The target is a GGDEF domain-containing protein from Campylobacter sputorum.

Target sequence: MRGGGVLSIIILDADNFKCVNDEFGHNVGDNVLIALSNVLKENIRTDDIICRIGGDEFLIICPYTNKSGALKLAKHLLKAINSIKIILGKRNSKKIYWQGSASLGVASSEDNAKSFQDLIKIADIKMYKAKNSGRNCVR

Starting minibinder: SMAKLLKKILEGLFSAFSPEGNKKAEEIYEKYKKKFEKVLEEAEDLSEEEVEKKLDQILFDFLKELAKNNVFKPKFKIFILNVQ

All structures and changes in binding described here come from computation, not experiment.

## Trial 1: Q57S and N82S

Mutating the starting binder with Q57S and N82S leaves predicted binding essentially unchanged. Q57 only grazes target K114, so there is little to lose. Binder residue 82 hydrogen-bonds to target R52 backbone to backbone, which serine does too. The starting design remains the template, the best design so far and the base for new mutations.

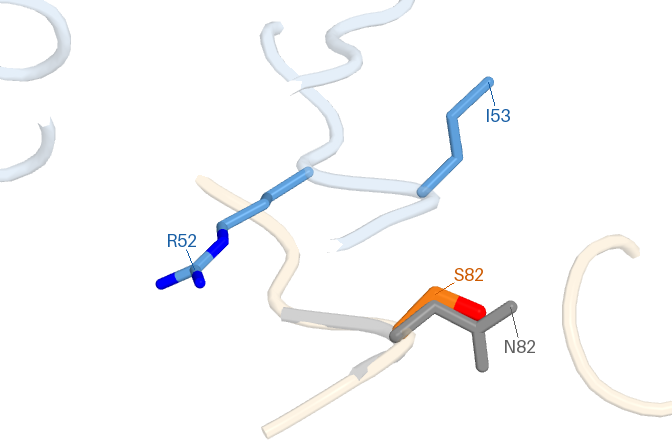
N82S beside target R52 and I53, with the old side chain gray, the new one orange and target residues blue. Throughout, dashed lines are the polar contacts of just the one model drawn; the text goes by what most predictions agree on, which may be fewer bonds.

## Trial 2: K64A and F72Y

K64A with F72Y is neither favored nor disfavored by the calculation. A64 gives up most of the contact with target G5. In the binder's loop, Y72 still lies against target D47 and P63, trading a backbone hydrogen bond to Y64 for a bond to the D47 backbone. Either aromatic ring seems acceptable.

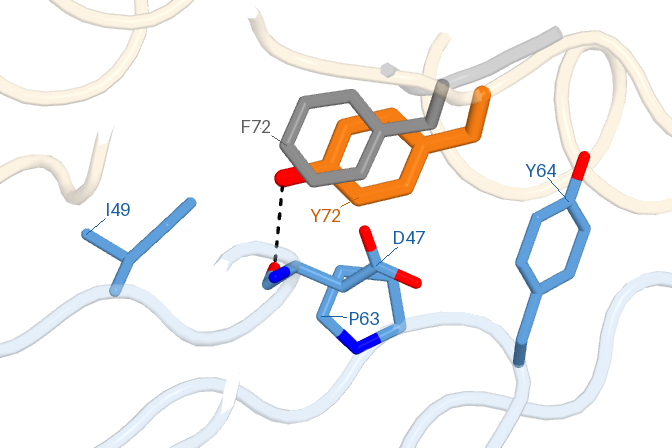
F72Y with target D47, I49, P63 and Y64.

## Trial 3: L13E and A67N

Together, L13E and A67N are expected to reduce affinity sharply. In the template, L13 touches target I49, and A67 sits against target G5 and Y64. The variant cannot be placed reliably, so its contacts are unknown. Putting charged or polar groups against largely nonpolar surfaces is a plausible cause, though either mutation could be responsible.

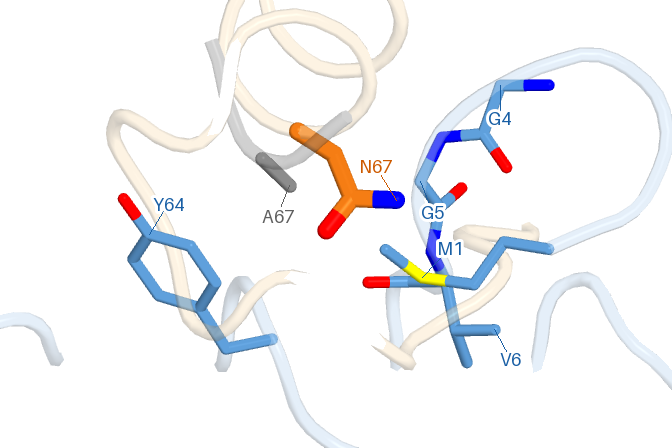
A67N, overlaid on the template's pose, near target G4, G5, V6 and Y64.

## Trial 4: I9L and F76M

With I9L and F76M, the modelled interaction stays about as strong. L9, in helix 1, keeps target C51 and F116 as neighbors and exchanges target I61 for target L59, so this hydrophobic patch appears to accept either isomer. Binder loop residue 76 only brushes target T46, before and after.

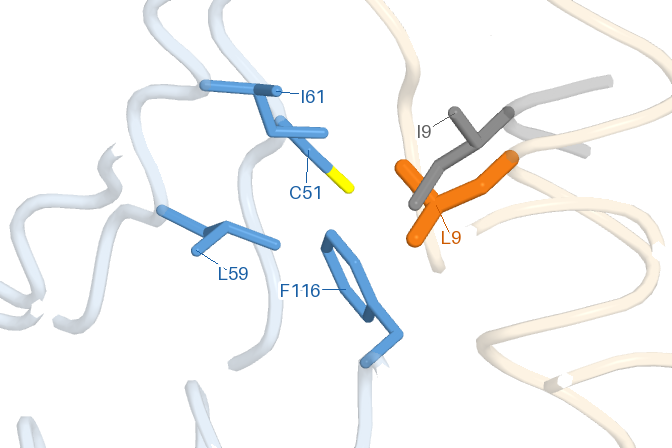
I9L among target C51, L59, I61 and F116.

## Trial 5: A67L and F76K

A67L plus F76K is expected to have little effect on affinity. Leucine keeps alanine's contacts and also reaches target L7 and P63, while K76 stays peripheral. Other contacts disappear, including binder L13 with target I49 and binder F60 with target L7, which may offset the extra packing.

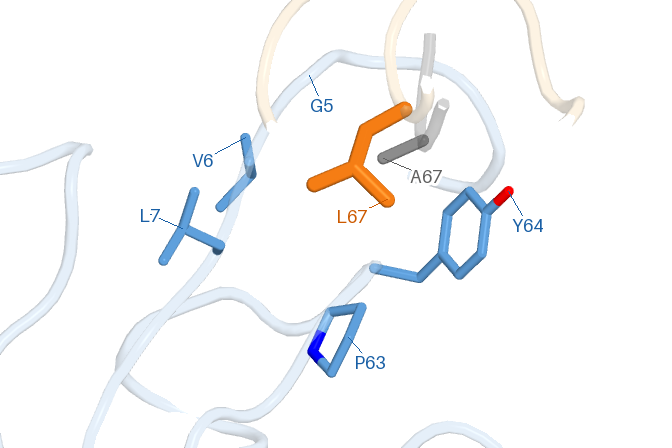
A67L with target G5, V6, L7, P63 and Y64.

## Trial 6: L59P and F60L

The binder mutations L59P and F60L are predicted to destabilize the complex severely. Both lie in helix 3, where F60 spreads across target L7, S109, K114, S115, F116 and L119. Leucine retains only L7, S115 and F116. P59 still touches target F116, but proline lacks the amide hydrogen that a helix needs. Lost packing and helix strain could both contribute.

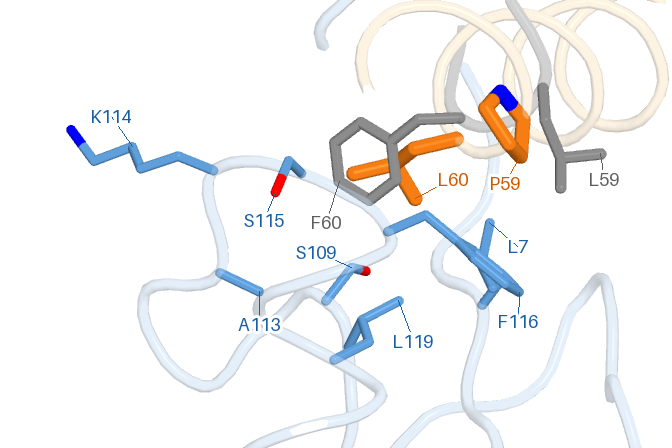
F60L and L59P near target L7, S109, K114, S115, F116 and L119.

## Trial 7: K68N and I80D

Predicted binding is reduced by K68N and I80D. Binder residue 68 hardly meets the target in either form, making the strand mutation the likelier cause. I80 rests on target C51 and pairs with the backbone of I50 and R52. Aspartate loses all of this and forms a salt bridge with R52, apparently a poor substitute.

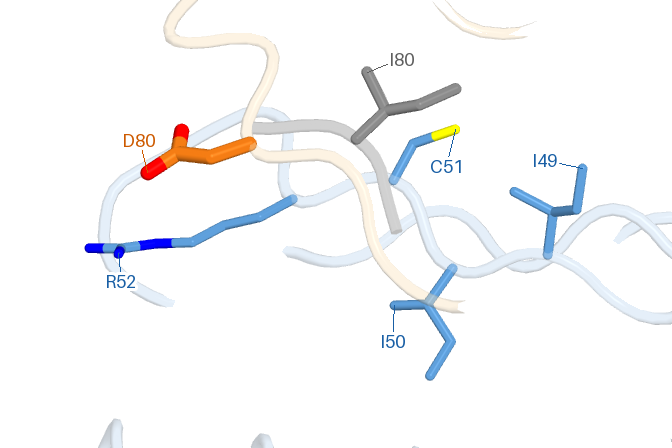
I80D beside target I49, I50, C51 and R52.

## Trial 8: I78D and V83Q

When I78D and V83Q are introduced, the modelled interaction gets weaker. I78 lies against target I49 and pairs with the I50 backbone, whereas D78 makes no lasting contact. Q83 also loosens the contact with target R52. The effects are not separated, but aspartate again seems ill suited to a hydrophobic position on the binder's strand.

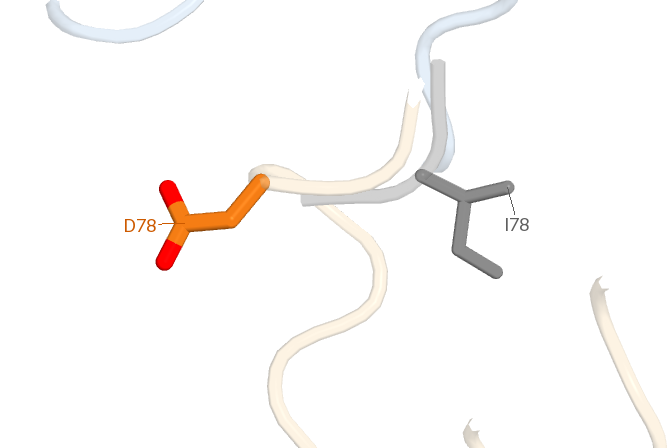
I78D, with the template overlaid on the new pose and no target residue close enough to draw.

## Trial 9: L6P and F60M

The combination of L6P and F60M is disfavored by the calculation. P6 largely loses leucine's contact with target F116 and may distort helix 1. M60 keeps the ring's hydrophobic partners but misses target S109 and K114. The whole binder shifts, and its I9 and L13 leave target C51 and I49, respectively.

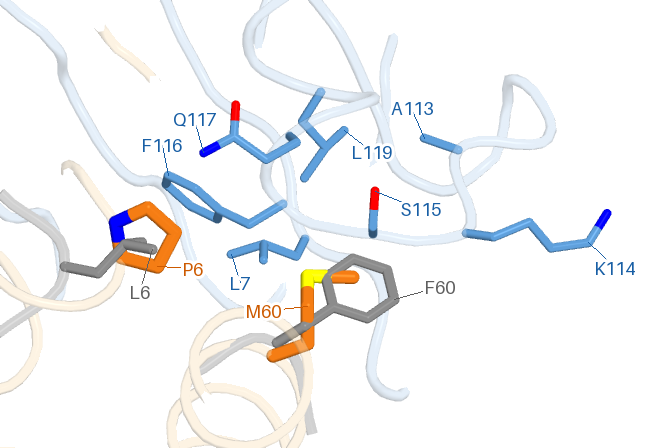
F60M and L6P with target L7, K114, F116, Q117 and L119.

## Trial 10: D56S and A67I

D56S and A67I, both in helix 3 of the still unchanged template, are expected to enhance affinity. Serine preserves aspartate's hydrogen bonds to the backbone of target F116 and Q117, perhaps at a lower cost in shedding water. I67 adds target V6, L7 and P63 to alanine's contacts, and binder Q57 gains a hydrogen bond to the target K114 backbone.

Leucine at 67 made similar contacts without a net benefit, so bulk alone is an incomplete explanation, and neither mutation can take sole credit. Both are carried into the new template.

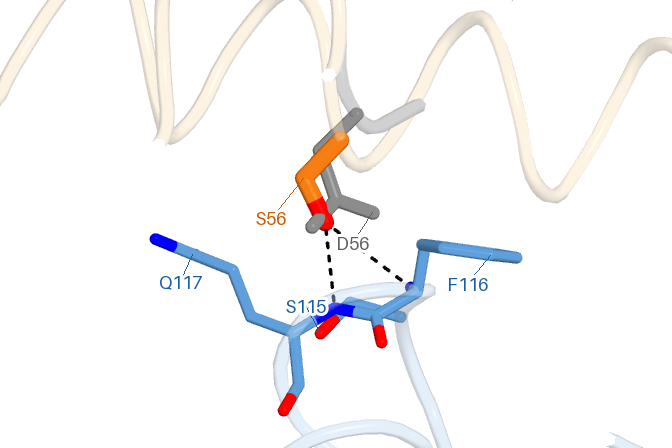
D56S next to target S115, F116 and Q117.

## Trial 11: K64I and V83R

Adding K64I and V83R leaves predicted binding about where it was. I64 touches target G5 as well as L7, which lysine already reaches in this template. V83 only skims target R52, and arginine finds no steady partner. Neither mutation is kept.

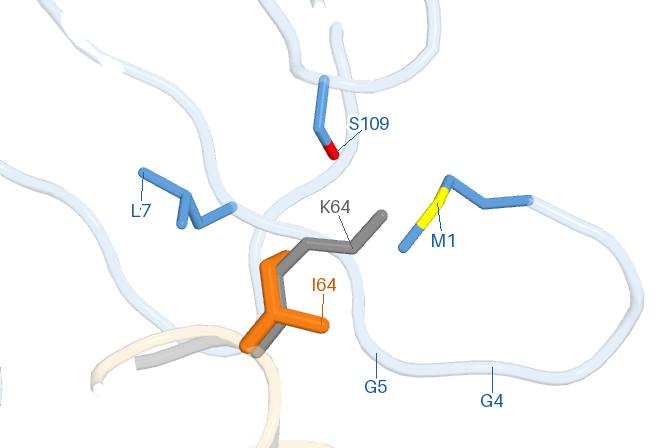
K64I near target G4, G5, L7 and S109.

## Trial 12: L81I and N82D

The calculation shows no real preference for L81I and N82D over the template. I81 largely loses leucine's packing against target R52, while D82 restores a backbone hydrogen bond to R52 that the current template lacks. These small changes may cancel, or may simply matter little.

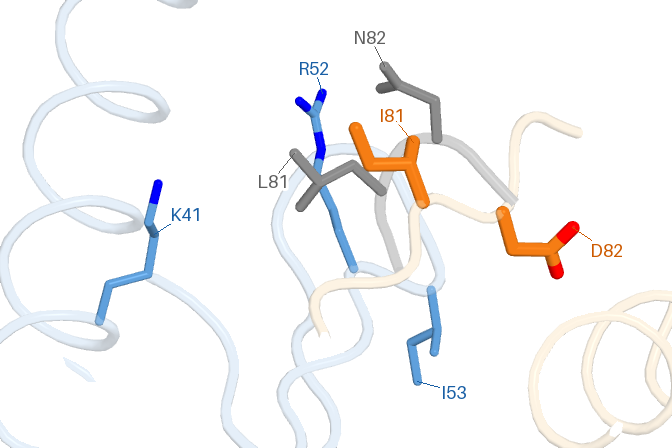
N82D and L81I with target K41, R52 and I53.

## Trial 13: E52F and F60E

E52F with F60E is strongly disfavored by the calculation, and no trustworthy bound arrangement emerges. In the template, E52 scarcely reaches target Q117, whereas F60 nestles among target S109, A113 through F116, and L119. Replacing that ring with a carboxylate is the more probable cause, although E52F is not tested alone.

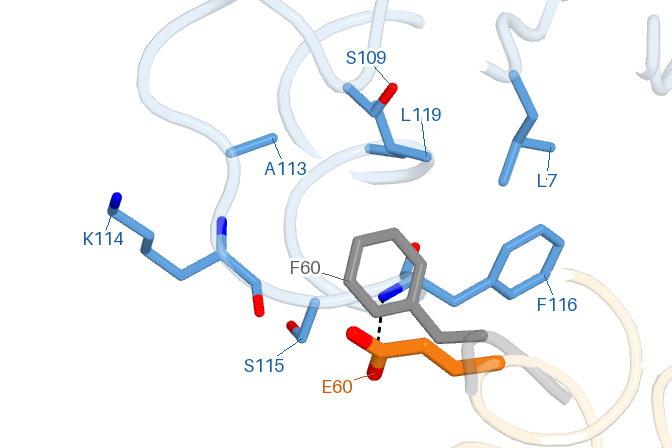
F60E with target L7, S109, A113, F116 and L119.

## Trial 14: F60R and I80V

F60R and I80V make the modelled interaction much weaker. V80 preserves both the strand pairing and the contact with target C51. R60, however, touches only target K114 and S115, abandoning partners that include the hydrophobic F116 and L119. Binder Q57 also loses its hydrogen bond. This points to position 60, which seems to tolerate neither charge.

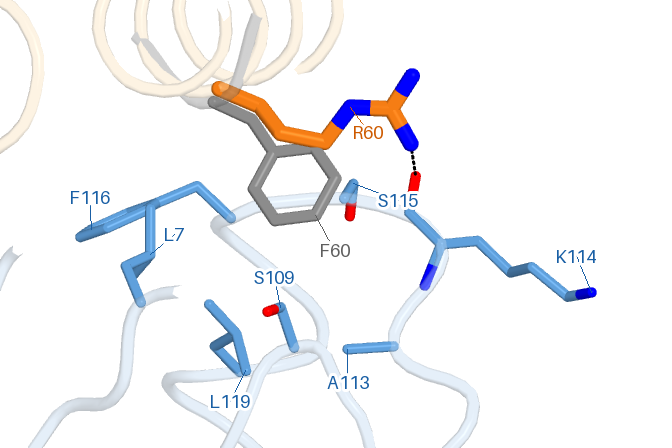
F60R with target L7, K114, S115, F116 and L119.

## Trial 15: K64R and L66F

K64R and L66F are predicted to leave the stability of the complex about the same. R64 keeps target L7 and adds packing and a backbone hydrogen bond with G5, while binder residue 66 remains at the fringe of target Y64. The contacts do not explain why these additions bring no gain. The template stays as it is.

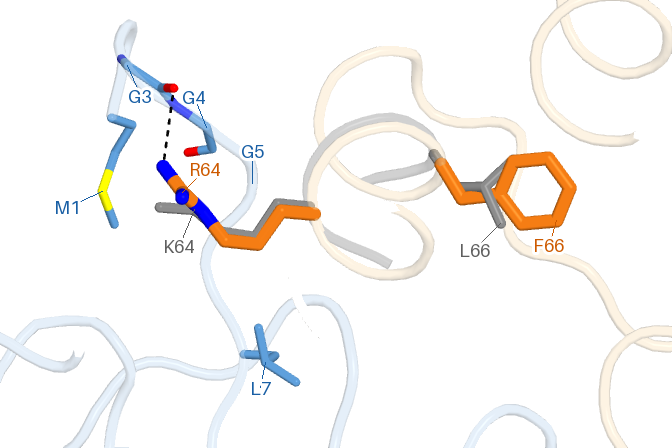
K64R and L66F near target M1, G3, G4, G5 and L7.

## Trial 16: L5M and K64M

With L5M and K64M, predicted binding is improved. M5 rests on target I53 just as leucine did. M64 covers target G5 as well as L7, and binder K77 gains packing against target I44 and R45, though some contacts elsewhere lapse.

A flexible, uncharged chain may fit position 64 especially well. However, isoleucine and arginine reached the same residues without a net gain, so the contacts do not settle the matter, and L5M may contribute. Both mutations are kept.

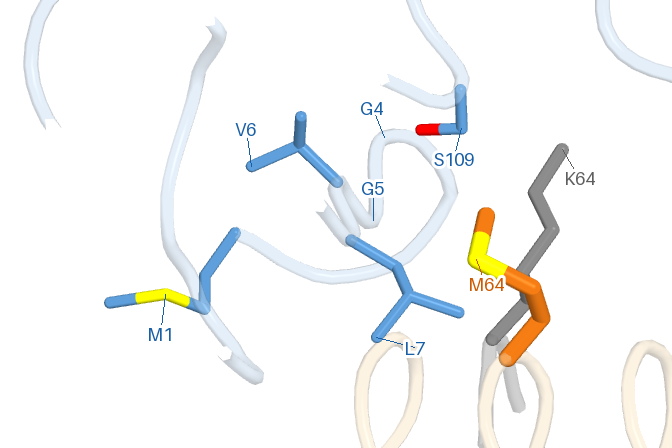
K64M with target G4, G5, V6, L7 and S109.

## The resulting design

The best design carries L5M, D56S, K64M and A67I, and its predicted binding is greatly improved over the start.

Final sequence: SMAKMLKKILEGLFSAFSPEGNKKAEEIYEKYKKKFEKVLEEAEDLSEEEVEKKLSQILFDFLMELIKNNVFKPKFKIFILNVQ

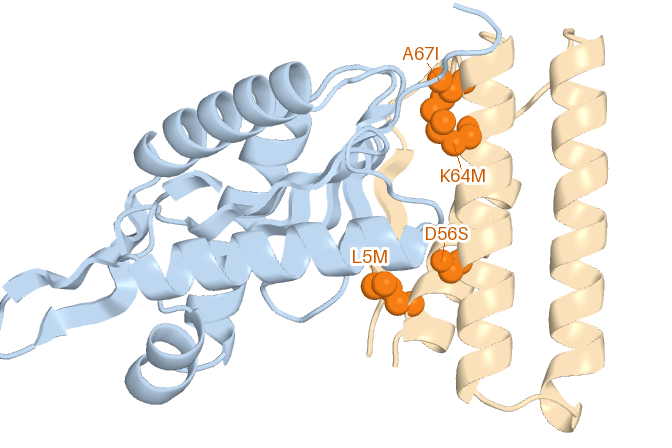
The whole final complex, with the target pale blue, the binder pale orange and the mutated side chains as orange spheres.

## What this target wants

The predictions favor phenylalanine at binder position 60, facing target L7, F116 and L119. Every variant replacing it fares worse, though each carries a second mutation. They also favor a binder strand paired with target I50 and R52, with hydrophobic side chains at 78 and 80 over target I49 and C51.

On binder helix 3, the preferred combination is a small hydrogen-bonding serine at 56, methionine at 64 and isoleucine at 67. Binder positions 5, 9 and 13 supply nonpolar contacts, and 72 accepts either aromatic ring tried. Binder positions 66, 76 and 81 to 83 look more permissive.

The calculations argue against charges at binder positions 13, 60, 78 and 80, and against prolines in the contacting helices, bearing in mind that all of this is inferred from paired mutations.